An arginine projects from one helix of the binding site, a positive charge on a surface otherwise made largely of acidic and nonpolar side chains. The site belongs to the target, a colicin D immunity protein domain-containing protein from Snodgrassella, and the binder is a 92-residue minibinder. All structures and effects on binding here are computed from a prediction model's assessment of the interface, and none is measured.

Target sequence: MLKDNEEITISGENLIDALSIIEFFLISFKNITRYYYDNVYPDIDRVGYEKEIARFIDNKHLIQELARLRAILSENFNDELGIDDMDDIERAMEKIKYWEKPGD

Starting binder sequence: SGVKLSDEKLKKVVAEVTEEAKKQGISLDVKKITFEVVKEVPPEANERWDLRLQIRKQGYKVLEKEPEYSKLPDESKKKIVNRLVNSIADAQ

Computed backbone of the complex, before any changes:
């Protein structure tokens, strides 16, 4: 890890923006889950839960907001490539296994 | 795709990766491999580190289907993939 990336300075304003994205989705998903699960488990309204989750993801632009959160958190990293031809974030994230569509 | 390659940039990518494959003792259809890799890079990979990560993951996936590549030592495999990632990312 580059010396510059051992500690990252982020403005309080940018950090609050990142926290706002996290807080909104964290609490909203918790509220949806509690509504559909805590009141009716094991006979939950599964169809209603599934529809509400899908609508919430689409209507609140979760993908776009996650991309914005990613940008905020990455912004101040030094992206100089190491001897292995990776920057520090790329190297750290290499282990992620994404969901993949069923085979072609 | 999150990757854009003009014909001129594609020729440079092909030349650089072909040379690296030759150094590792194999022959690859680099133009075909490059198209297969870039078509699967999502447009959401718009941070430099994520673009490079996606090219690398697709690079390994596509290259492991090539019999000459799959037989290489891990170090040689990494050199070819690193060249592919660097050549494509530098073309952006």

The binder initially faces this arginine, R70, and its surroundings with helix 3 and the preceding loop, while helix 5 lies beside target D85. Each mutant is made from, and compared with, the best binder so far, called the working design.

## Mutant 1: L53N+N86M

Binder L53, in helix 3, rests against target M93 and E94, while N86 in helix 5 grazes target L81 and D85. With L53N+N86M, predicted affinity is far lower, and the starting design is retained. The mutant cannot be placed confidently on the target. A polar amide may be a poor partner for methionine, although the two replacements are not separated.

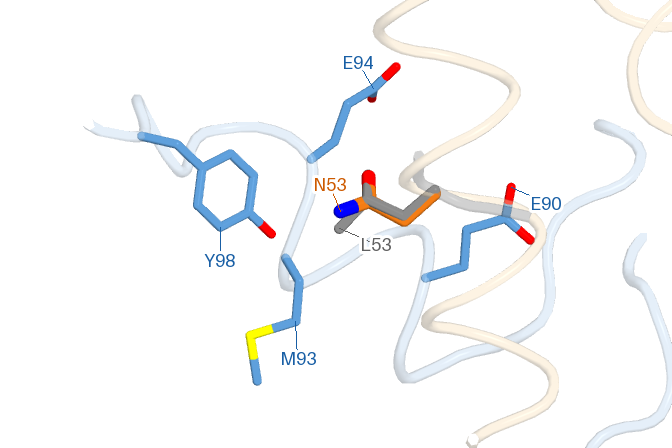
L53N, laid onto the earlier design's pose near target E90, M93, E94 and Y98, with the old side chain gray, the new one orange and target residues blue. Throughout, dashed lines are the polar contacts of just the one model drawn; the description keeps to bonds found in a majority of the models.

## Mutant 2: E47W+W49I

Binder loop residue E47 lies against target R70 and A71. W49, in helix 3, contacts target R70, I89 and M93 and hydrogen-bonds to S74. E47W+W49I is computed to be highly unfavorable and is dropped. No reliable binding mode emerges. Isoleucine has neither the broad face nor the hydrogen-bond donor of an indole, a likely cause, though added bulk at position 47 may contribute.

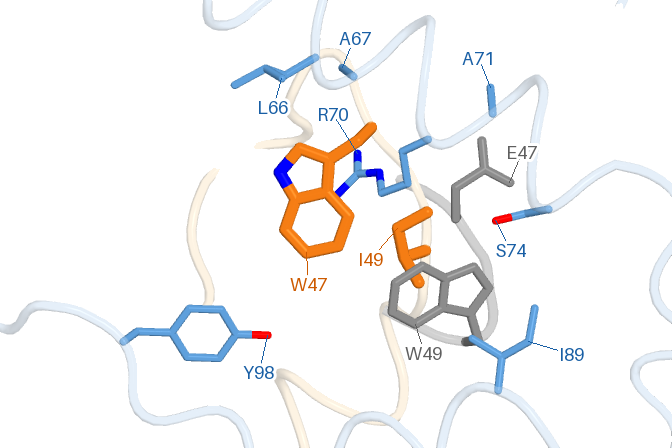
E47W+W49I, laid onto the earlier design's pose, with target R70, A71, S74 and I89.

## Mutant 3: L53Y

L53Y alone puts an aromatic ring in place of the leucine that meets target M93 and E94. The mutant is expected to be a much weaker binder and is not kept. Its position on the target is uncertain, which suggests that a long, rigid phenol does not fit the space that leucine fills.

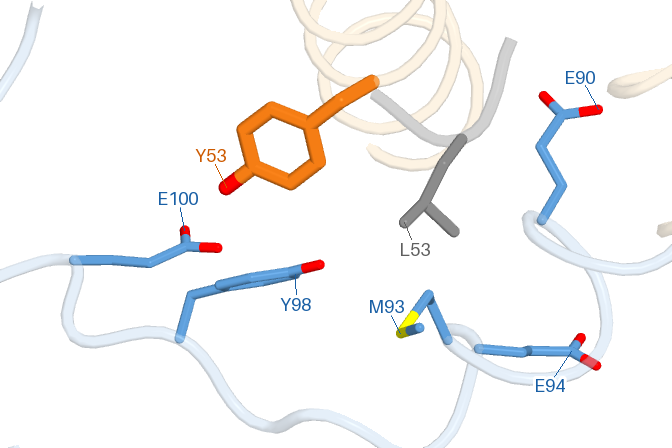
L53Y with target E90, M93, E94, Y98 and E100.

## Mutant 4: R56L

R56L removes a helix 3 arginine that forms a salt bridge with target E90, hydrogen-bonds to the D85 backbone and leans on M86. The replacement is predicted to be severely damaging, and the starting design stands. The model finds no convincing complex. Leucine could offer nonpolar contact to methionine, but it supplies neither charge nor hydrogen bonds, which this position probably needs.

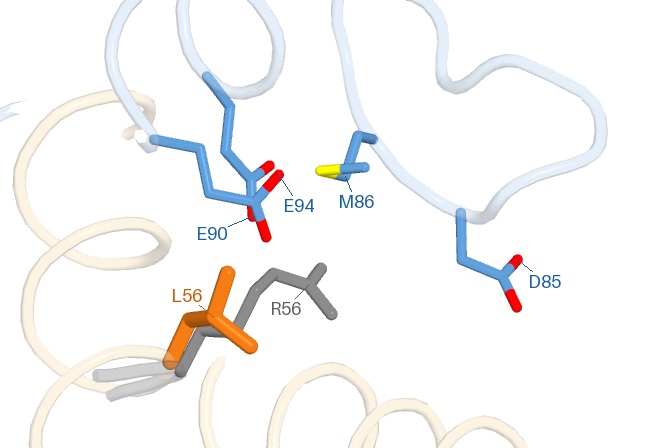
R56L, laid onto the earlier design's pose, with target D85, M86, E90 and E94.

## Mutant 5: D50V+N82S

Binder D50, in helix 3, forms a salt bridge with target R70, and N82 in helix 5 touches target D85. D50V+N82S is superior by the score and becomes the working design.

V50 now lies against target R70, S82 stays in contact with target D85, and binder W49 settles against target S74. Some contacts lapse, including the salt bridge from binder R48 to target D87. Arginine has a hydrocarbon stem as well as a charged tip, and valine may suit that stem, but the gain cannot be assigned to either replacement alone.

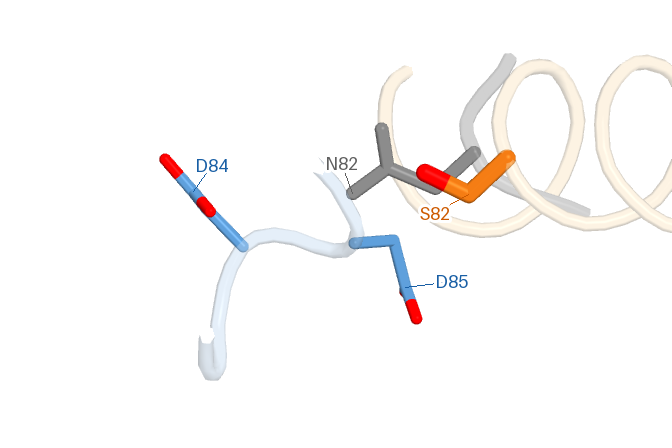
N82S with target D84 and D85.

## Mutant 6: R48A+N86V

In helix 3, binder R48 pairs with target D79, while N86 only brushes target L81 and D85. R48A+N86V is predicted to be tolerated, with no clear gain, and is not carried forward. A48 has no stable partner, and V86 meets target D85. Binder R52 shifts from target L81 and the D85 backbone toward D87 and E90. The D79 salt bridge thus appears dispensable, unless the new contacts offset its loss.

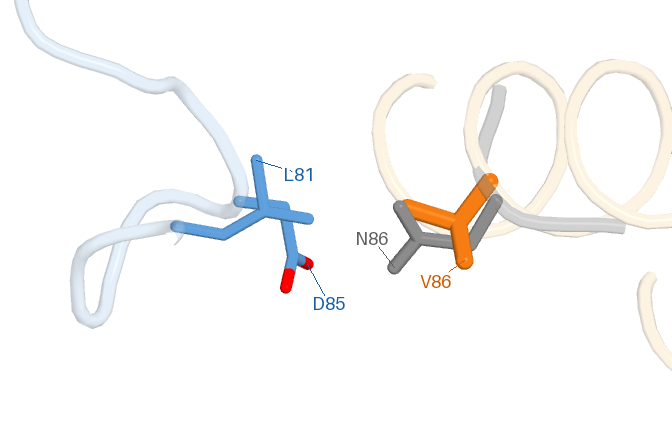
N86V with target L81 and D85.

## Mutant 7: Q54H+K57R

Further along helix 3, Q54 hydrogen-bonds to target Y98, and K57 touches the same tyrosine while bonding to the backbone of target I96. Predicted affinity is higher with Q54H+K57R, and both replacements join the working design.

H54 and R57 each lie against target Y98 without the former hydrogen bonds, and binder E47 gains hydrogen bonds to target S74 and the A71 backbone. Flat imidazole and guanidinium groups may complement the aromatic ring, though their separate contributions are unknown.

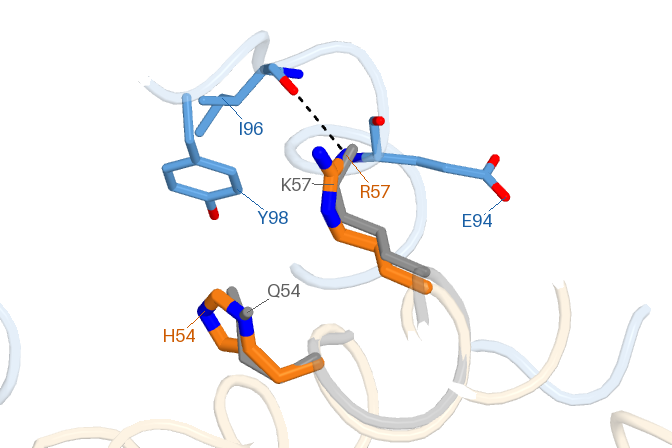
Q54H+K57R with target E94, I96 and Y98.

## Mutant 8: R52E+R56K

The helix 3 arginines R52 and R56 both engage target E90 and the D85 backbone, and they touch target L81 and M86, respectively. R52E+R56K is far inferior by the score and is discarded. No dependable arrangement of the chains is found. Glutamate probably meets repulsion in this acidic patch, and lysine, although still positive, cannot reproduce arginine's hydrogen-bond geometry.

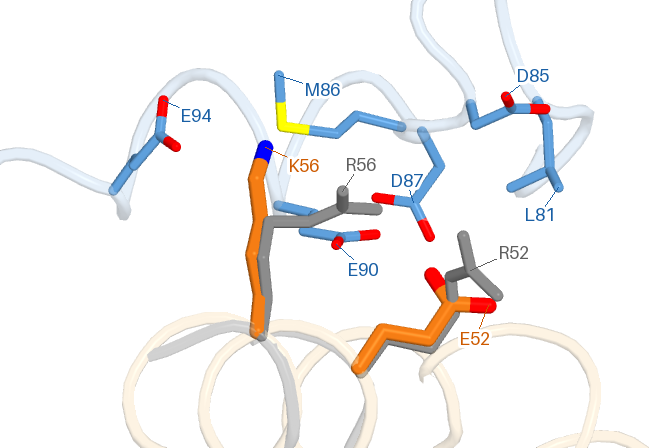
R52E+R56K, laid onto the earlier design's pose, with target L81, D85, M86, D87 and E90.

## Mutant 9: N46Y+R56H

Binder loop residue N46 skims target R70, whereas R56 engages target D85, M86 and E90. N46Y+R56H is computed to be strongly unfavorable, leaving the working design unchanged. Y46 reaches target A67, but H56 makes only marginal contact with target M86 and E90, and binder E47 loses its hydrogen bond to target S74. Histidine is plausibly too short and too weakly charged to stand in for arginine, although the tyrosine may share responsibility.

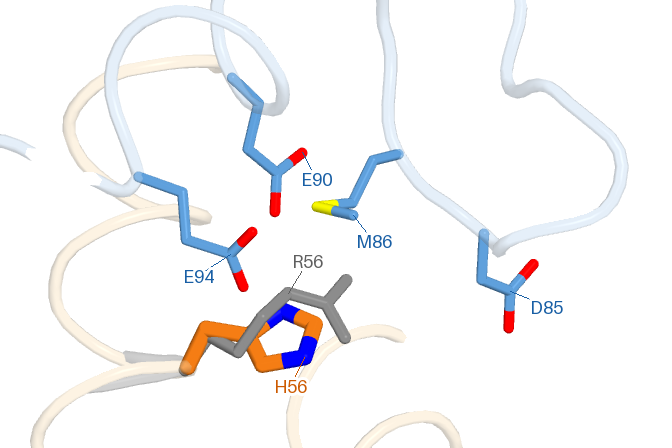
R56H with target D85, M86, E90 and E94.

## Mutant 10: R48I+V50Y

Binder R48 engages both the side chain and backbone of target D79, and V50 sits against target R70. R48I+V50Y is expected to be a weaker binder and is set aside. I48 scarcely reaches D79, Y50 keeps the R70 contact, and binder E47 again loses its bond to target S74. Since mutant 6 tolerates the loss of R48, the bulky tyrosine is the likelier cause.

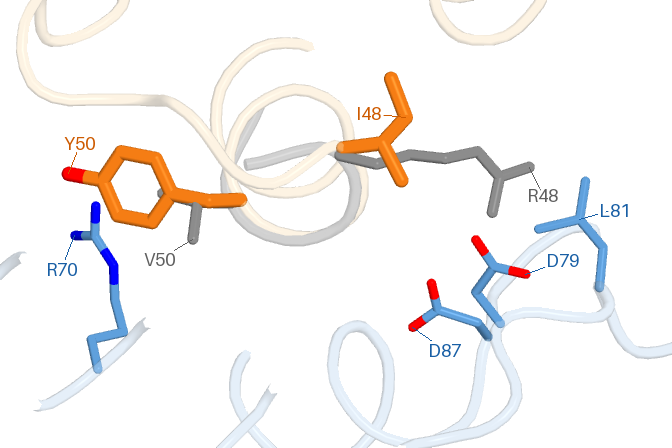
R48I+V50Y with target R70, D79, L81 and D87.

## Mutant 11: P67G

Binder P67 lies in helix 4 and has no persistent contact with the target. P67G is computed to be neutral and is not adopted. Glycine makes no lasting contact either, as expected for a position away from the interface.

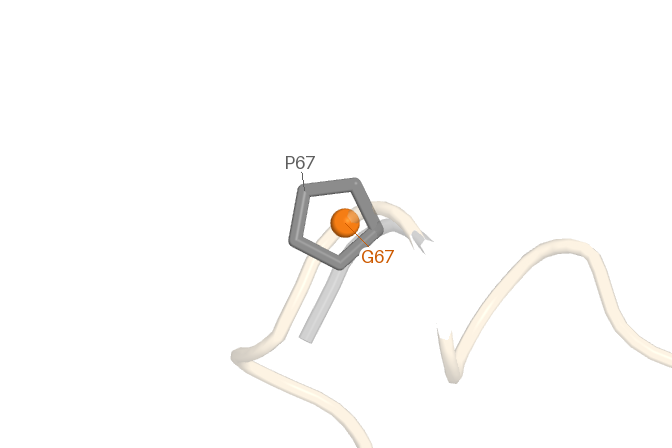
P67G, with no target residue near enough to be drawn.

## Mutant 12: N86L

N86L changes only the helix 5 asparagine at the fringe of target L81 and D85. It is predicted to be advantageous and enters the working design.

L86 rests on target D85, to which binder S82 now hydrogen-bonds. Binder R52 trades its contacts with target L81 and the D85 backbone for a salt bridge with D87. Binder W49 also reaches target E90, while R48 releases the backbone of target D79. Leucine may seat helix 5 more snugly against this target loop. Nonpolar character alone is not shown to suffice, since valine and methionine appear here only alongside other replacements, and without a gain.

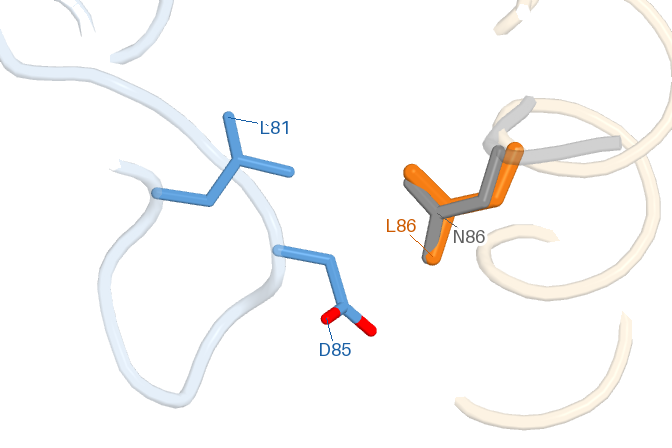
N86L with target L81 and D85.

## Mutant 13: V50F

V50F enlarges the binder side chain that adjoins target R70. Predicted affinity is lower, so valine stays. F50 still touches R70, and binder R48 gains a hydrogen bond to the backbone of target S74, but binder E47 and L53 lose contact with target A71 and E90, respectively. The ring may push neighboring residues out of position, in keeping with the result for tyrosine in mutant 10.

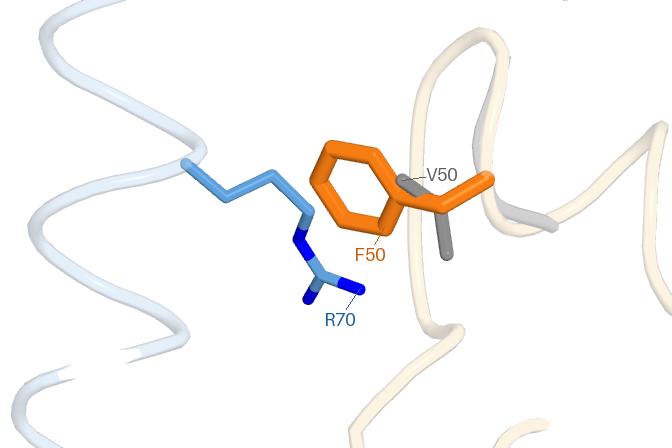
V50F with target R70.

## Mutant 14: N46Y+L53V

Binder N46 makes glancing contact with target R70, and L53 now spans target E90, M93 and E94. N46Y+L53V is inferior by the score and is not retained. Y46 finds no consistent partner, and V53 keeps only the E90 contact. Valine seems too short to reach M93 and E94, although a cost from N46Y cannot be excluded.

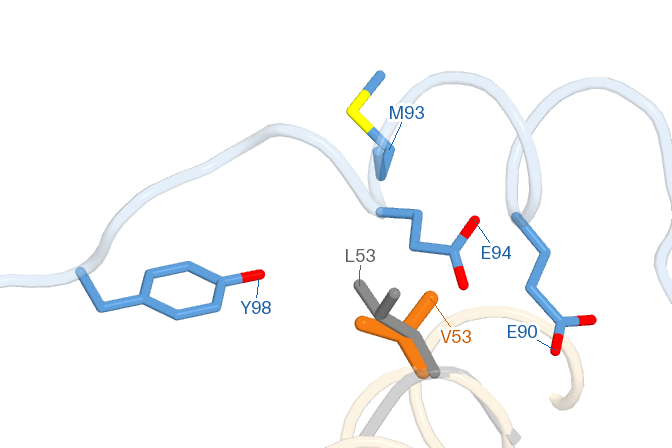
L53V with target E90, M93, E94 and Y98.

## Mutant 15: E47P

In the binder loop, E47 touches target A71 and hydrogen-bonds to its backbone. E47P leaves predicted affinity about the same, and the working design keeps glutamate. P47 lies against target S74, while binder W49 loses contact with that serine and binder E44 with target I63. The new contact, or a stiffer loop, may balance these losses.

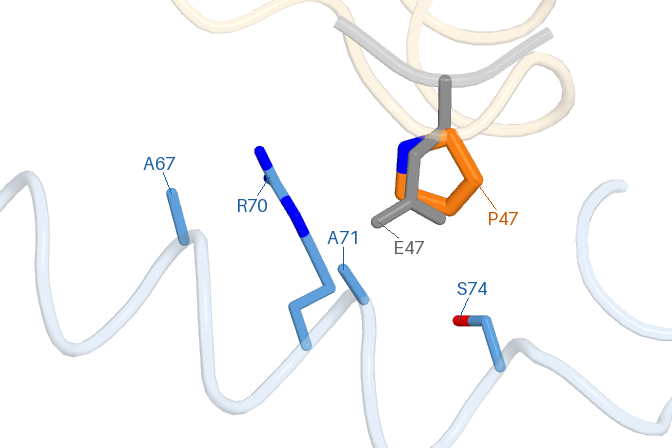
E47P with target A67, R70, A71 and S74.

## Mutant 16: V50Q

V50Q puts a longer, polar side chain where valine meets target R70. It is predicted to be very damaging and is rejected. Q50 still contacts R70, but binder E47 loses its hydrogen bond to target A71, and W49 draws away from target S74. A preference for a compact nonpolar residue would fit all the variants at position 50, though these modest contact changes do not explain the size of the drop.

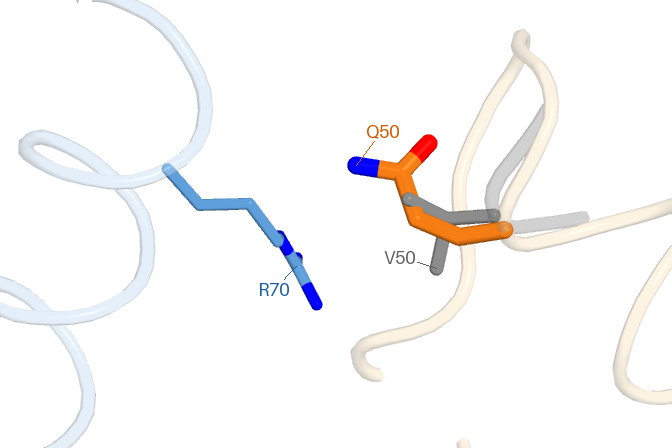
V50Q with target R70.

## Mutant 17: R48G+H54R

Binder R48 has no stable target partner in the working design, and H54 lies against target Y98. R48G+H54R is expected to be a far weaker binder and is not kept. Neither new residue holds a target contact, and binder E44 and W49 part from target I63 and S74, respectively. Glycine may destabilize helix 3, the lost Y98 contact may matter, or both.

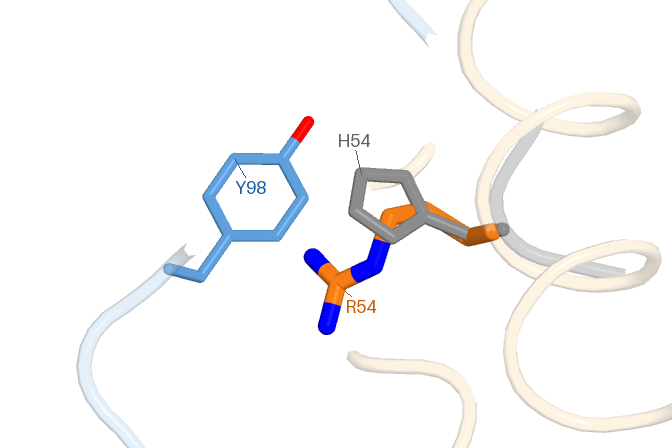
H54R with target Y98.

## Final design

The best design overall is mutant 12, which carries D50V+Q54H+K57R+N82S+N86L. It is far superior to the starting design by the score, and its interface is predicted with confidence.

Final binder sequence: SGVKLSDEKLKKVVAEVTEEAKKQGISLDVKKITFEVVKEVPPEANERWVLRLHIRRQGYKVLEKEPEYSKLPDESKKKIVSRLVLSIADAQ

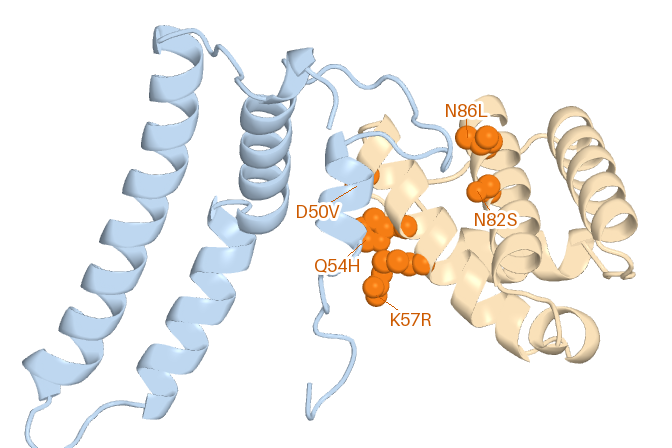
The whole final complex, with the target pale blue, the binder pale orange and side chains that differ from the start as orange spheres.

## What the predictions favor

The predictions favor an interface carried by binder helix 3, with a closely fitted nonpolar center. W49 spreads across target R70, S74, I89, E90 and M93, a compact valine at position 50 adjoins target R70, and leucine at position 53 reaches target E90, M93 and E94. Beside this center, arginines at binder positions 52 and 56 pair with target E90, with R52 also reaching target D87 and R56 the D85 backbone.

At one edge, the favored combination is binder H54 and R57 against target Y98, with R57 and K61 pairing with target E100. At the other, helix 5 offers target D85 a small hydrogen-bonding serine at position 82 and a leucine at position 86.

The modelled results argue against aromatic or polar residues at binder position 50, departures from leucine at 53, and loss of arginine at 56. Removing W49, reversing the charge at 52, and combining glycine at 48 with arginine at 54 also look costly, on the evidence of double mutants only. Binder positions 47, 48 and 67 are predicted to allow some variation, though none of the mutants tested there brings a gain.